Researcher: The target is UPF0225 protein Deima_1782, a bacterial protein, and the stretch used here may be only one of its domains.
Target sequence: MSTFSASTYPPFKPCPCGSGRSYSACCAPRHDGSRPAETAEALMRSRYSAYVLNIEPYIRASWHPDTCPEDLLLNDGTKWLSLKITGTEAGGPDDERGTVSFDAMYHLHGRKRRLRERSEFTRLNGAWVYVDGVIS
The binder is a 72-residue minibinder, and this starting version is the best design so far.
Starting binder: QKKKKNEMSDEELDKIFSKAAKGDEDAMDLLYMMYKLGYAGNPKKREKFYKYLRKKGILKKFLKILKKAKSQ

The two are predicted to dock like this:
């Protein structure tokens, strides 16, 4: 499901999600399928990194099929700048549901902007997937 | 009196859509991001989103933005 061409992002570089760990120690194992996300937060971080790195198959695979858009809007000029997790509710290794709240900074149309979202996650066949969120 | 809801309030939505209808580019970009990151795929939220686009008279403008984004 997640087997595709190797990422061009260097494994030793800081993970795009801002965790402070290298890509290889943080989100890369989610992207290549060797170690799926164990928590809602880990899934959220891996999805953010996939948006930064434009890994469309992972974005789609990690999205609940009932809420996944038919056409993903990628390569649209959005440049993601930073991610800050501001809170979580449930979403641990033994939970079936969870939420992750975050702030993200991005550039679009020549302007720096802030996105705030509370994202909802659930397990689907044992794996964490994104459902939807409330943006402010 | 709920703490958090699964979606933005009608008042909050109306404010953003109204700003976009008046030509506010920041509001239009926010609507685009909302659509891109969730509203496009959730059937109930997508329907509500399109209702607001129609109500505020910006459906054609928004569809042009989507068409341009997809052509990249």
């Amino acid at each position: 499901m997640s087997t595709f061409s190797a990422s061009t992002y260097p494994p030793f570089k800081p993970c795009p999600c801002g965790s402070g760990r290298s890509y290889s120690a943080c989100c890369a194992p989610r992207h290549d399928g060797s170690r799926p996300a164990e928590t809602a937060e880990a899934l959220m971080r891996s999805r953010y990194s996939a948006y930064v790195l434009n890994i469309e198959p992972y974005i789609r695979a990690s999205w609940h099929p009932d809420t996944c858009p038919e056409d993903l809007l990628l390569n649209d000029g959005t440049k993601w700048l930073s991610l800050k997790i501001t809170g979580t509710e449930a979403g641990g290794p033994d939970d079936e549901r969870g939420t992750v709240s975050f702030d993200a900074m991005y550039h679009l149309h020549g302007r720096k902007r802030r996105l705030r979202e509370r994202s909802e996650f659930t397990r689907l066949n044992g794996a964490w997937v994104y459902v939807d969120g409330v943006i402010s | 009196q709920k703490k958090k809801k699964n979606e933005m309030s009608d008042e909050e939505l109306d404010k953003i859509f109204s700003k976009a209808a008046k030509g506010d580019e920041d509001a239009m970009d926010l609507l685009y991001m909302m659509y891109k990151l969730g509203y496009a795929g959730n059937p109930k939220k997508r329907e509500k989103f399109y209702k607001y686009l129609r109500k505020k008279g910006i459906l054609k403008k928004f569809l042009k933005i989507l068409k341009k984004a997809k052509s990249q």
What does the site look like?

Modeller: Much of it is β-strand, with nonpolar and aromatic residues such as W80, Y106, L108, L115 and I135. Charged residues surround them: the bases R111, R113 and R118, and the acids E117, E120 and D132. A loop from W63 to T78 adds P69, L73 and two more acids, D71 and D76. The starting binder meets this mostly with helix 2, helped by its N-terminal loop, the loop before helix 3, and helix 4. One caution: the structures are predicted, and every statement about binding comes from computed scores of their interfaces, not from a measurement.

Researcher: Take the first variant: K5→L in the N-terminal loop, with D26→Y and D29→Y on helix 2. How does it fare?

Modeller: With K5→L, D26→Y and D29→Y together, predicted affinity is much lower, so the starting design stays the best design so far. Before the edits, the binder's D26 forms salt bridges with target R111 and R113. D29 pairs with R113, hydrogen-bonds to H109 and lies against L108, while the backbone of K5 hydrogen-bonds to R118. None of the three new side chains is placed reliably, so their contacts can't be read. A plausible cause is the loss of both acids at once opposite arginines, though the variant can't separate the three edits.

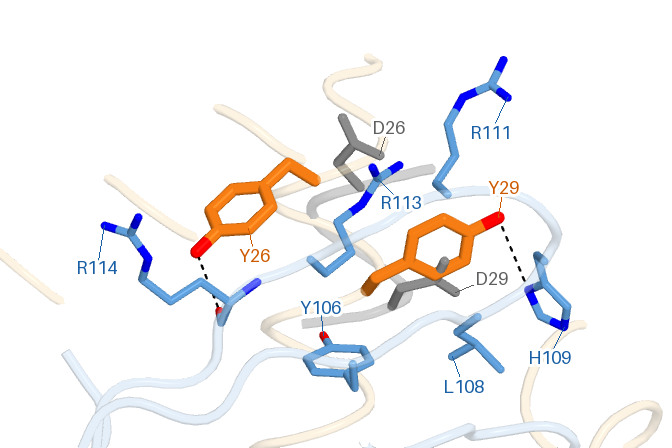
Binder edits D26→Y and D29→Y, old side chains gray and new ones orange, near target residues Y106, L108, H109, R111 and R113 in blue. Each close-up shows one of several predicted models, with close polar atoms joined by dashes; some don't hold up in repeat predictions, and the text doesn't count them.

Researcher: Next, N42→D in the loop before helix 3, and K45→L at helix 3. What changes?

Modeller: N42→D with K45→L gives lower predicted affinity, and neither edit is kept. In the best design so far, N42 rests on target T67 and hydrogen-bonds to D132, while K45 forms a salt bridge with D132 and reaches the backbone of G133. Afterwards D42 only grazes D66 and T67, and L45 has no lasting contact. New contacts from the binder's N6 to R118 and V134 don't make up for this. Charge probably matters here: the pair removes a positive charge beside D132 and adds a negative one nearby.

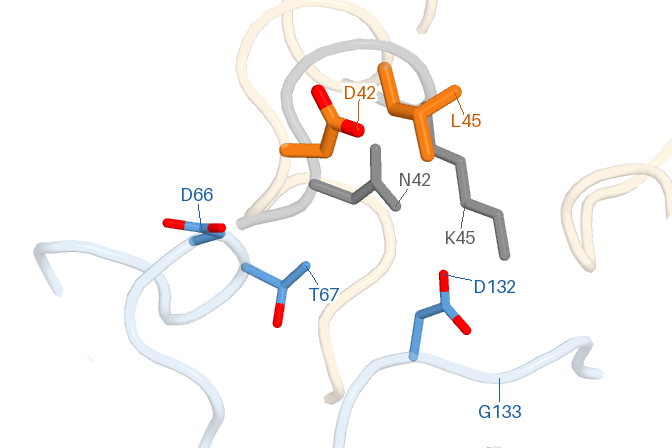
Binder edits N42→D and K45→L near target residues D66, T67, D132 and G133.

Researcher: What about K5→P and N6→D in the N-terminal loop, plus K36→Y on helix 2?

Modeller: Predicted affinity is much lower for K5→P, N6→D and K36→Y, and the best design so far is unchanged. P5 still lies against target R118 but without the backbone hydrogen bond, and D6 sits near E120, a like charge. At position 36, the lysine had a salt bridge with D76, a hydrogen bond to the backbone of L73 and contact with L73 itself. Tyrosine covers D71, L72 and L73 but can't replace the charge pairing, which may be part of the cost. The binder's Y35 and K70 also lose their contact with L73.

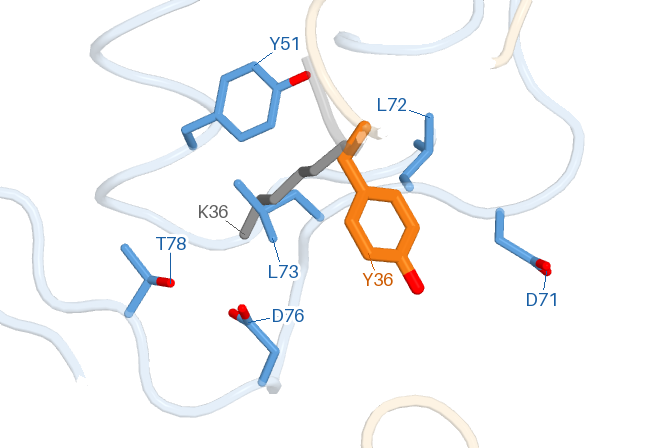
Binder edit K36→Y near target residues Y51, D71, L72, L73, D76 and T78.

Researcher: Now M8→L in the N-terminal loop, G38→I at the end of helix 2 and A69→L on helix 4. Does the added bulk count?

Modeller: Not visibly: M8→L, G38→I and A69→L leave predicted affinity about the same, and the edits are not carried forward. L8 settles against target I135 and S136 and gains a backbone-to-backbone hydrogen bond with I135. I38 now touches E117, G133 and I135, where the glycine only brushed W63. L69 makes just a light contact with D76. Against these gains, the binder's L37 loses its contact with L115. The contacts alone don't say why the balance comes out level.

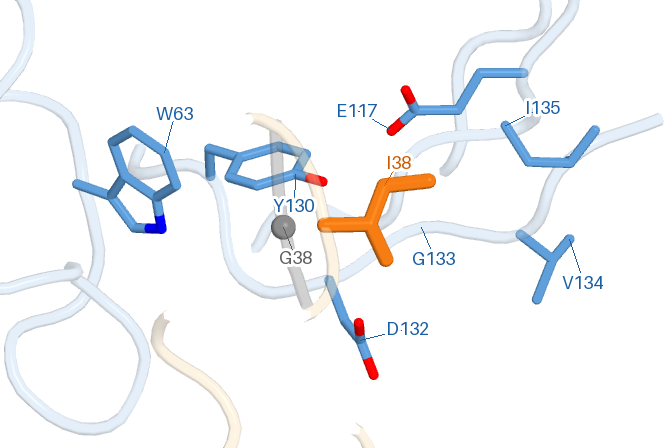
Binder edit G38→I near target residues W63, E117, Y130, D132, G133, V134 and I135.

Researcher: Consider K5→E and E7→P in the N-terminal loop, together with N42→D again. Where does that land?

Modeller: It lands lower in predicted affinity: K5→E, E7→P and N42→D are all left out of the best design so far. E5 has no lasting partner, whereas the backbone of K5 had a hydrogen bond to target R118. P7 brushes V134 much as E7 did. D42 merely grazes T67, and the hydrogen bond from N42 to D132 is gone. A second acid close to D132 is a likely handicap, but the change at position 5 could contribute too.

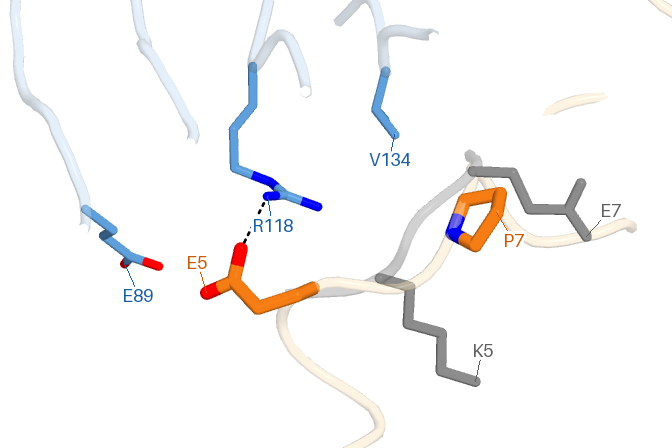
Binder edits K5→E and E7→P near target residues E89, R118 and V134.

Researcher: Staying in the loop before helix 3, what do G41→H and N42→E do?

Modeller: G41→H and N42→E bring much lower predicted affinity, and the best design so far keeps G41 and N42. H41 does gain something, lying against target P69, which the glycine only grazed. E42, however, places its negative charge near D132, in place of an asparagine that hydrogen-bonded there. That like-charge pairing is the plainest suspect. Nearby, the binder's A40 comes away from P69 and the backbone of L37 loses its hydrogen bond to Y130, so the shared result may reflect a wider shift.

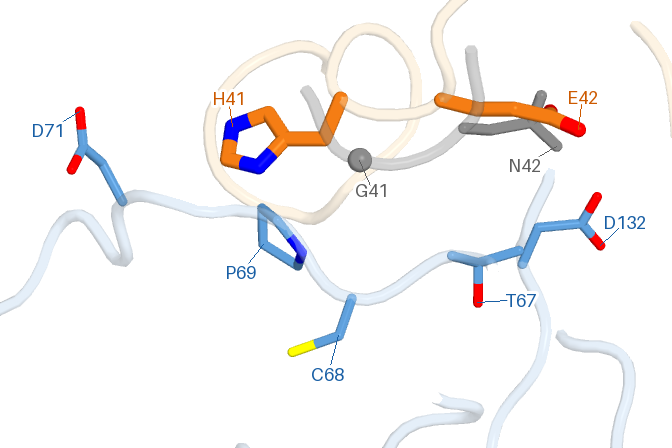
Binder edits G41→H and N42→E near target residues T67, C68, P69, D71 and D132.

Researcher: Then K5→M in the N-terminal loop and A69→E on helix 4?

Modeller: Lower predicted affinity again follows K5→M and A69→E, so neither is adopted. M5 only skims target R118, without the backbone hydrogen bond that K5 had. A69 made slight contact with L74 and D76; E69 leans on D76 more firmly, but both carry negative charge, which probably offsets the extra contact. The binder gains a hydrogen bond from N6 to R118 and contact between L37 and W80, and loses the contact between A40 and P69.

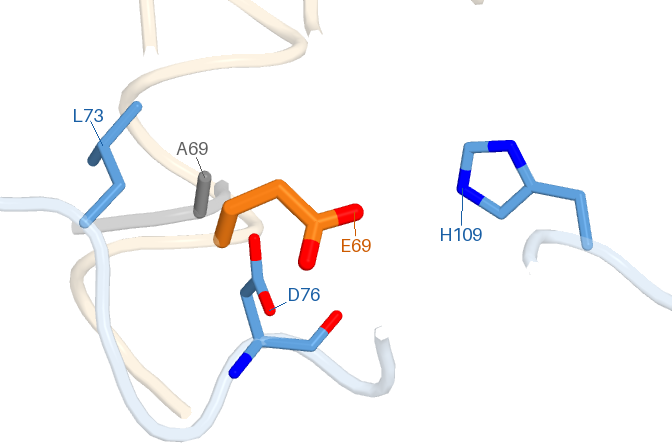
Binder edit A69→E near target residues L73, D76 and H109.

Researcher: What if G38→T at the end of helix 2 is paired with N42→I in the following loop?

Modeller: Predicted affinity is higher with G38→T and N42→I, and both go into the best design so far. Glycine 38 only brushed target W63, whereas T38 rests against G133 and I135. I42 gives up the hydrogen bond to D132 that N42 had, yet lies against both T67 and D132. The binder's M33 also reaches T78. The probable gain is more side-chain contact without a new charge beside D132. The two edits came together, so their shares are unknown.

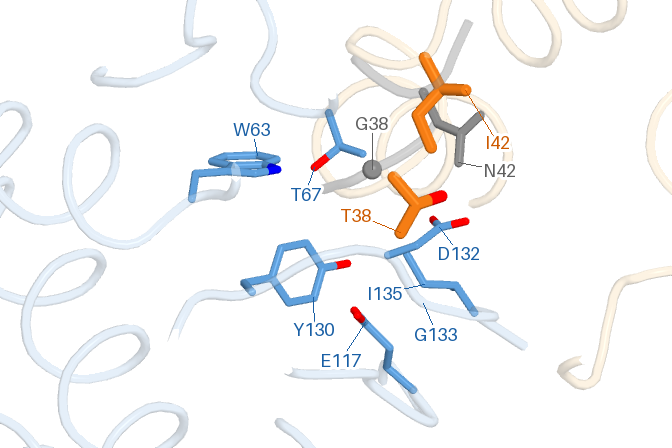
Binder edits G38→T and N42→I near target residues W63, T67, E117, Y130, D132, G133 and I135.

Researcher: On that new background, try N6→D, L37→A and A40→G. What happens?

Modeller: For N6→D, L37→A and A40→G, predicted affinity is much lower, and the best design so far stays put. L37, on helix 2, lies against target Y51, L115 and I135. A37 keeps the backbone hydrogen bond to Y130 but loses all of that side-chain contact. D6 gains a salt bridge with R118, and G40 only grazes P69, where A40 sat firmly. Loss of nonpolar bulk at position 37 is a reasonable explanation, though three edits share the result.

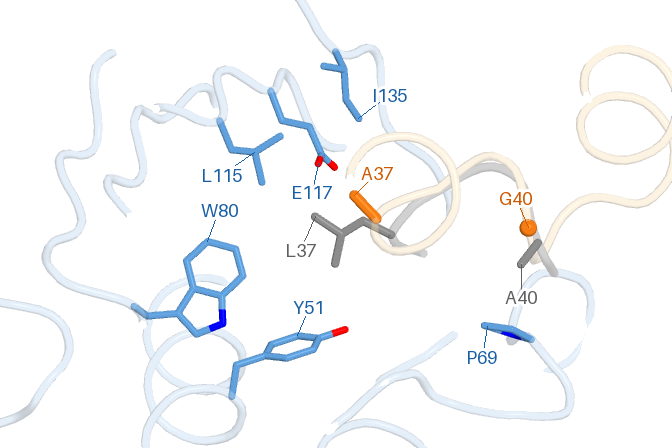
Binder edits L37→A and A40→G near target residues Y51, P69, W80, L115, E117 and I135.

Researcher: Position 37 again: L37→K on helix 2, with K45→R on helix 3?

Modeller: L37→K and K45→R give lower predicted affinity and are set aside. K37 finds a salt bridge with target E117 and still touches I135, but it loses Y51, L115 and the backbone hydrogen bond to Y130, and it sits near the like charge of R47. R45 keeps the salt bridge with D132. The likelier weak point is therefore a charged chain where a nonpolar one had been, although contacts made by the binder's M33, K36 and I42 also thin out.

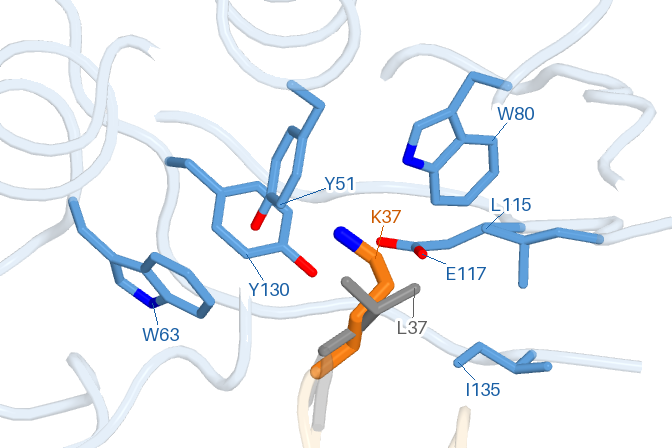
Binder edit L37→K near target residues Y51, W63, W80, L115, E117, Y130 and I135.

Researcher: How about Y32→Q in the middle of helix 2, along with G41→S in the loop?

Modeller: Y32→Q and G41→S leave predicted affinity much lower, so Y32 and G41 remain in the best design so far. Y32 lies over target L73 and D76 and hydrogen-bonds to D76, while G41 only skims the loop from D66 to P69. Neither replacement is placed reliably, so there are no new contacts to compare. Glutamine is polar but lacks the aromatic ring, which may be what is missed. The part played by G41→S can't be separated.

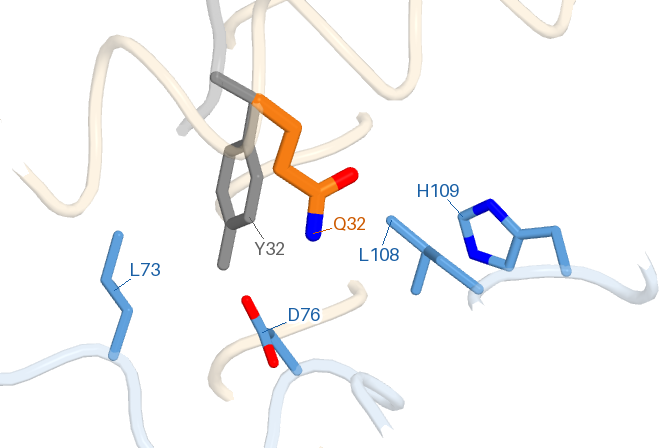
Binder edit Y32→Q near target residues L73, D76, L108 and H109.

Researcher: Now three conservative swaps: M8→L in the N-terminal loop, D26→E on helix 2 and K70→R on helix 4.

Modeller: Together, M8→L, D26→E and K70→R raise predicted affinity, and all three join the best design so far. L8 settles against target V134, where M8 only brushed I135. E26 rests on R113, though the salt bridges D26 made with R111 and R113 are no longer seen. R70 keeps the salt bridge with D71 and the contact with L73, and now lies against D71 as well. Each swap preserves the character of its side chain, which probably helps, but none can be credited alone.

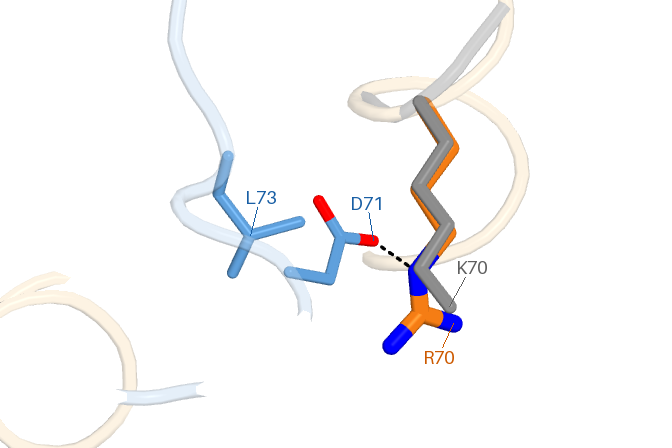
Binder edit K70→R near target residues D71 and L73.

Researcher: Next, M34→V on helix 2 and K45→H on helix 3?

Modeller: M34→V with K45→H lowers predicted affinity, and neither is kept. V34 still touches target I135, as M34 did. H45 only grazes D132, and the salt bridge made by K45 disappears. Histidine is a less dependable positive charge than lysine, so the weakened pairing with D132 is a fair suspect. The binder's L37 and T38 also lose contact with I135, while I16 gains it.

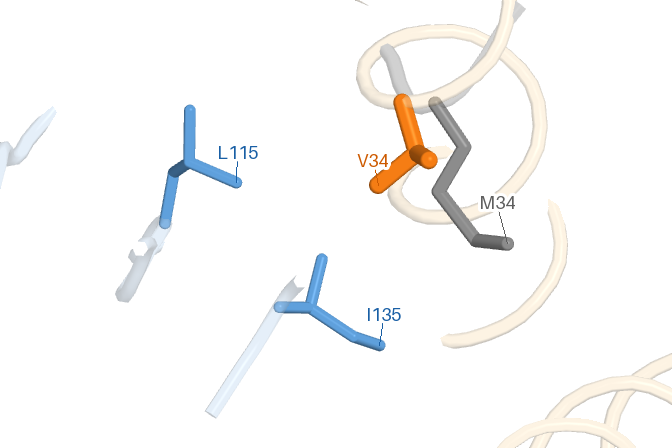
Binder edit M34→V near target residues L115 and I135.

Researcher: And toward the two ends of the chain, K4→L and Q72→R?

Modeller: There is little to separate K4→L and Q72→R from the best design so far: predicted affinity is about the same, and the edits aren't carried forward. Position 4 has no lasting target contact before or after. Q72 lies against target D76 and hydrogen-bonds to the backbone of G77; R72 keeps the first contact and loses the second. Arginine's positive charge near D76 may compensate. The backbone of K5 also regains its hydrogen bond to R118.

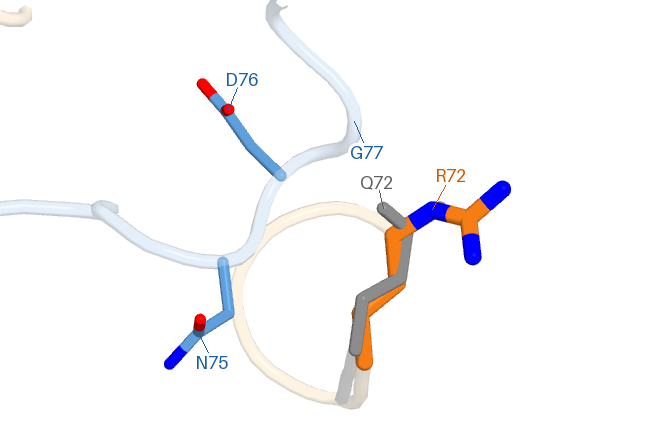
Binder edit Q72→R near target residues N75, D76 and G77.

Researcher: What follows from K3→V in the N-terminal loop, M34→L on helix 2 and L66→E on helix 4?

Modeller: A large drop in predicted affinity follows K3→V, M34→L and L66→E, and the best design so far is retained. Position 3 has no lasting contact either way, and L34 still rests on target I135. E66 loses the slight touch that L66 had on L73. Elsewhere, the binder's L8 leaves V134, L30 leaves S136 and L37 leaves I135. These changes don't clearly explain so large a drop, nor do they single out one edit.

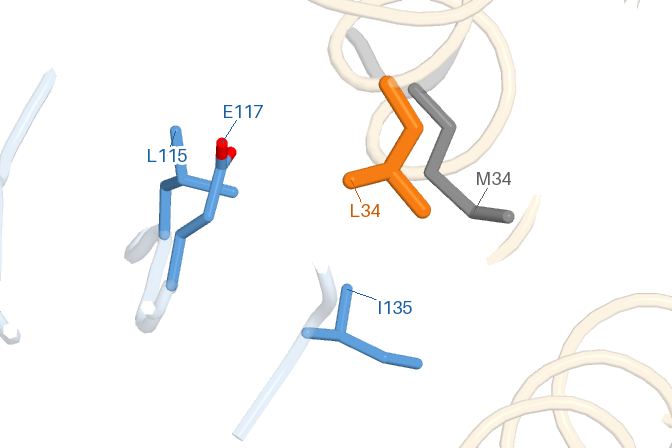
Binder edit M34→L near target residues L115, E117 and I135.

Researcher: Try E25→D and K36→E, both on helix 2.

Modeller: With E25→D and K36→E, predicted affinity is lower, and the pair is dropped. D25 gains a backbone hydrogen bond to target R113, where E25 only grazed R111 and R113. E36 still lies against L73, but it loses the hydrogen bond to that residue's backbone and the salt bridge with D76. Reversing the charge near an acid is the likely problem at position 36, though E25→D changed at the same time.

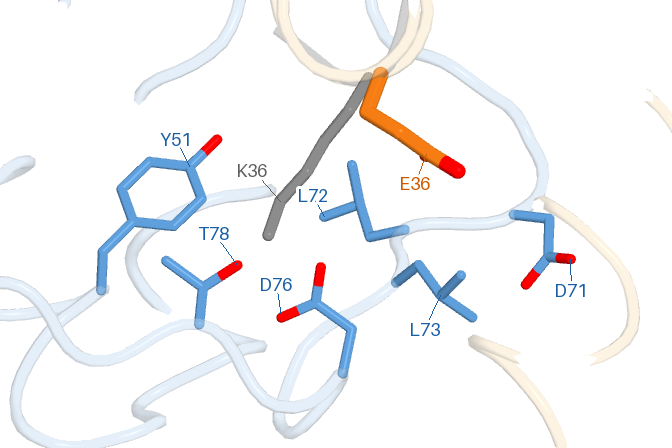
Binder edit K36→E near target residues Y51, D71, L72, L73, D76 and T78.

Researcher: Then Y35→E on helix 2, I42→M in the loop and K45→Y on helix 3?

Modeller: Y35→E, I42→M and K45→Y result in lower predicted affinity, so the best design so far holds. Y35 lies against target L73, and E35 only skims it. M42 keeps the contacts of I42 with T67 and D132. Y45 grazes D132 without the salt bridge made by K45, and that lost charge pairing is one plausible cause. The binder's T38 also shifts, trading contacts with G133 and I135 for a hydrogen bond to Y130.

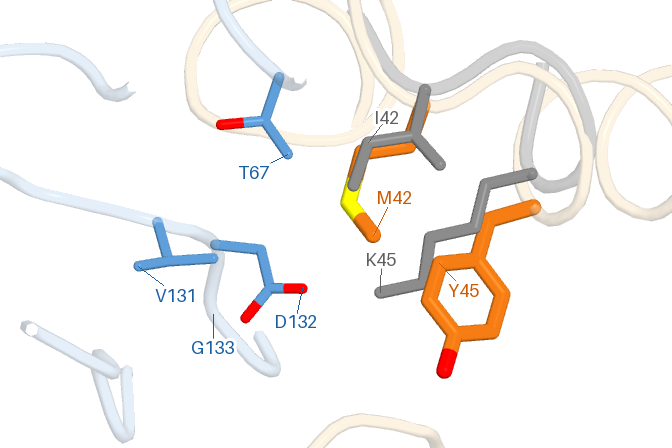
Binder edits I42→M and K45→Y near target residues T67, V131, D132 and G133.

Researcher: And Q1→V at the start of the chain, with E26→A on helix 2?

Modeller: Q1→V and E26→A leave predicted affinity about the same, so E26 and Q1 stay. Position 1 has no lasting contact with either residue. E26 rests on target R113, and A26 only brushes it. The acid at 26 therefore seems to add little in this background, perhaps because D29 still pairs with R113.

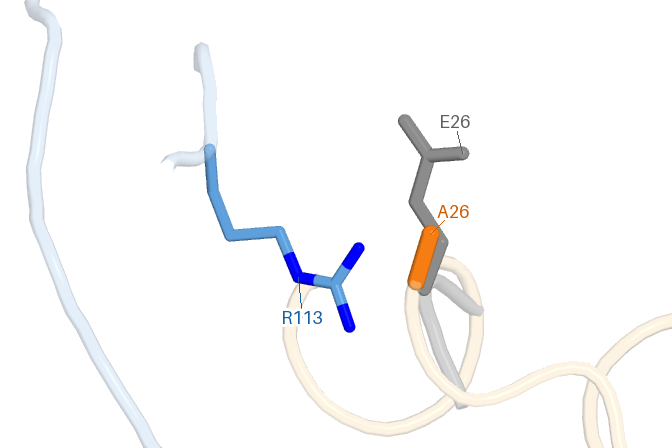
Binder edit E26→A near target residue R113.

Researcher: Which design is best overall, and how does it compare with the start?

Modeller: The best overall carries M8→L, D26→E, G38→T, N42→I and K70→R, and its predicted affinity is much higher than the starting design's. Whether it binds in reality is unknown.
Final binder: QKKKKNELSDEELDKIFSKAAKGDEEAMDLLYMMYKLTYAGIPKKREKFYKYLRKKGILKKFLKILKKARSQ

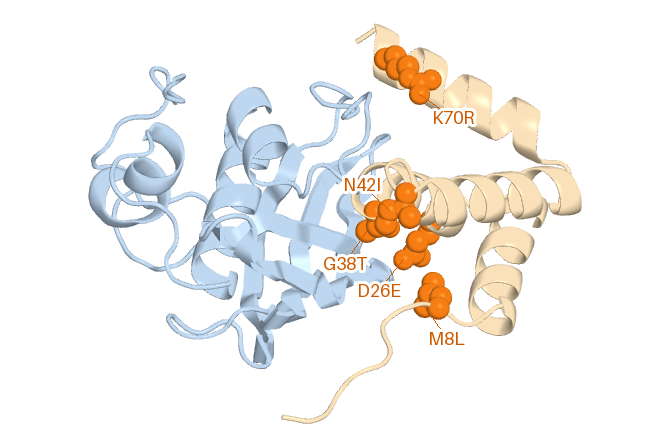
The whole final complex, with the target in pale blue, the binder in pale orange and the side chains that differ from the start as orange spheres.

Researcher: So what does this target want from a binder?

Modeller: The predictions favor a helix 2 with a nonpolar core and charges matched around it. At position 37, leucine meets target Y51, W80 and I135; alanine and lysine there both came with lower predictions. Y32 is best left aromatic, over L73 and D76. M33 and M34 supply further nonpolar contact, though the variants with valine or leucine at 34 included other edits.

Charge should oppose charge. An acid at 29 suits R113 and H109, while position 26 looks tolerant. Lysine at 36 suits D76, and a base at 70 suits D71. Lysine at 45 suits D132: leucine, histidine and tyrosine lose that salt bridge in lower-ranked variants. Arginine keeps it, but was tried only alongside L37→K, so it remains unsettled.

Position 42 favors a nonpolar side chain against T67 and D132. Isoleucine came with a gain, while aspartate and glutamate appeared only in variants that fell. Threonine at 38 shared isoleucine's gain, by touching G133 and I135.

The main thing to avoid is an added acid near D76 or D132. Nearly all these edits were tested in combination, so these are leanings, not proofs. Extra contacts alone are no guarantee either: several variants gained some and still had lower predicted affinity.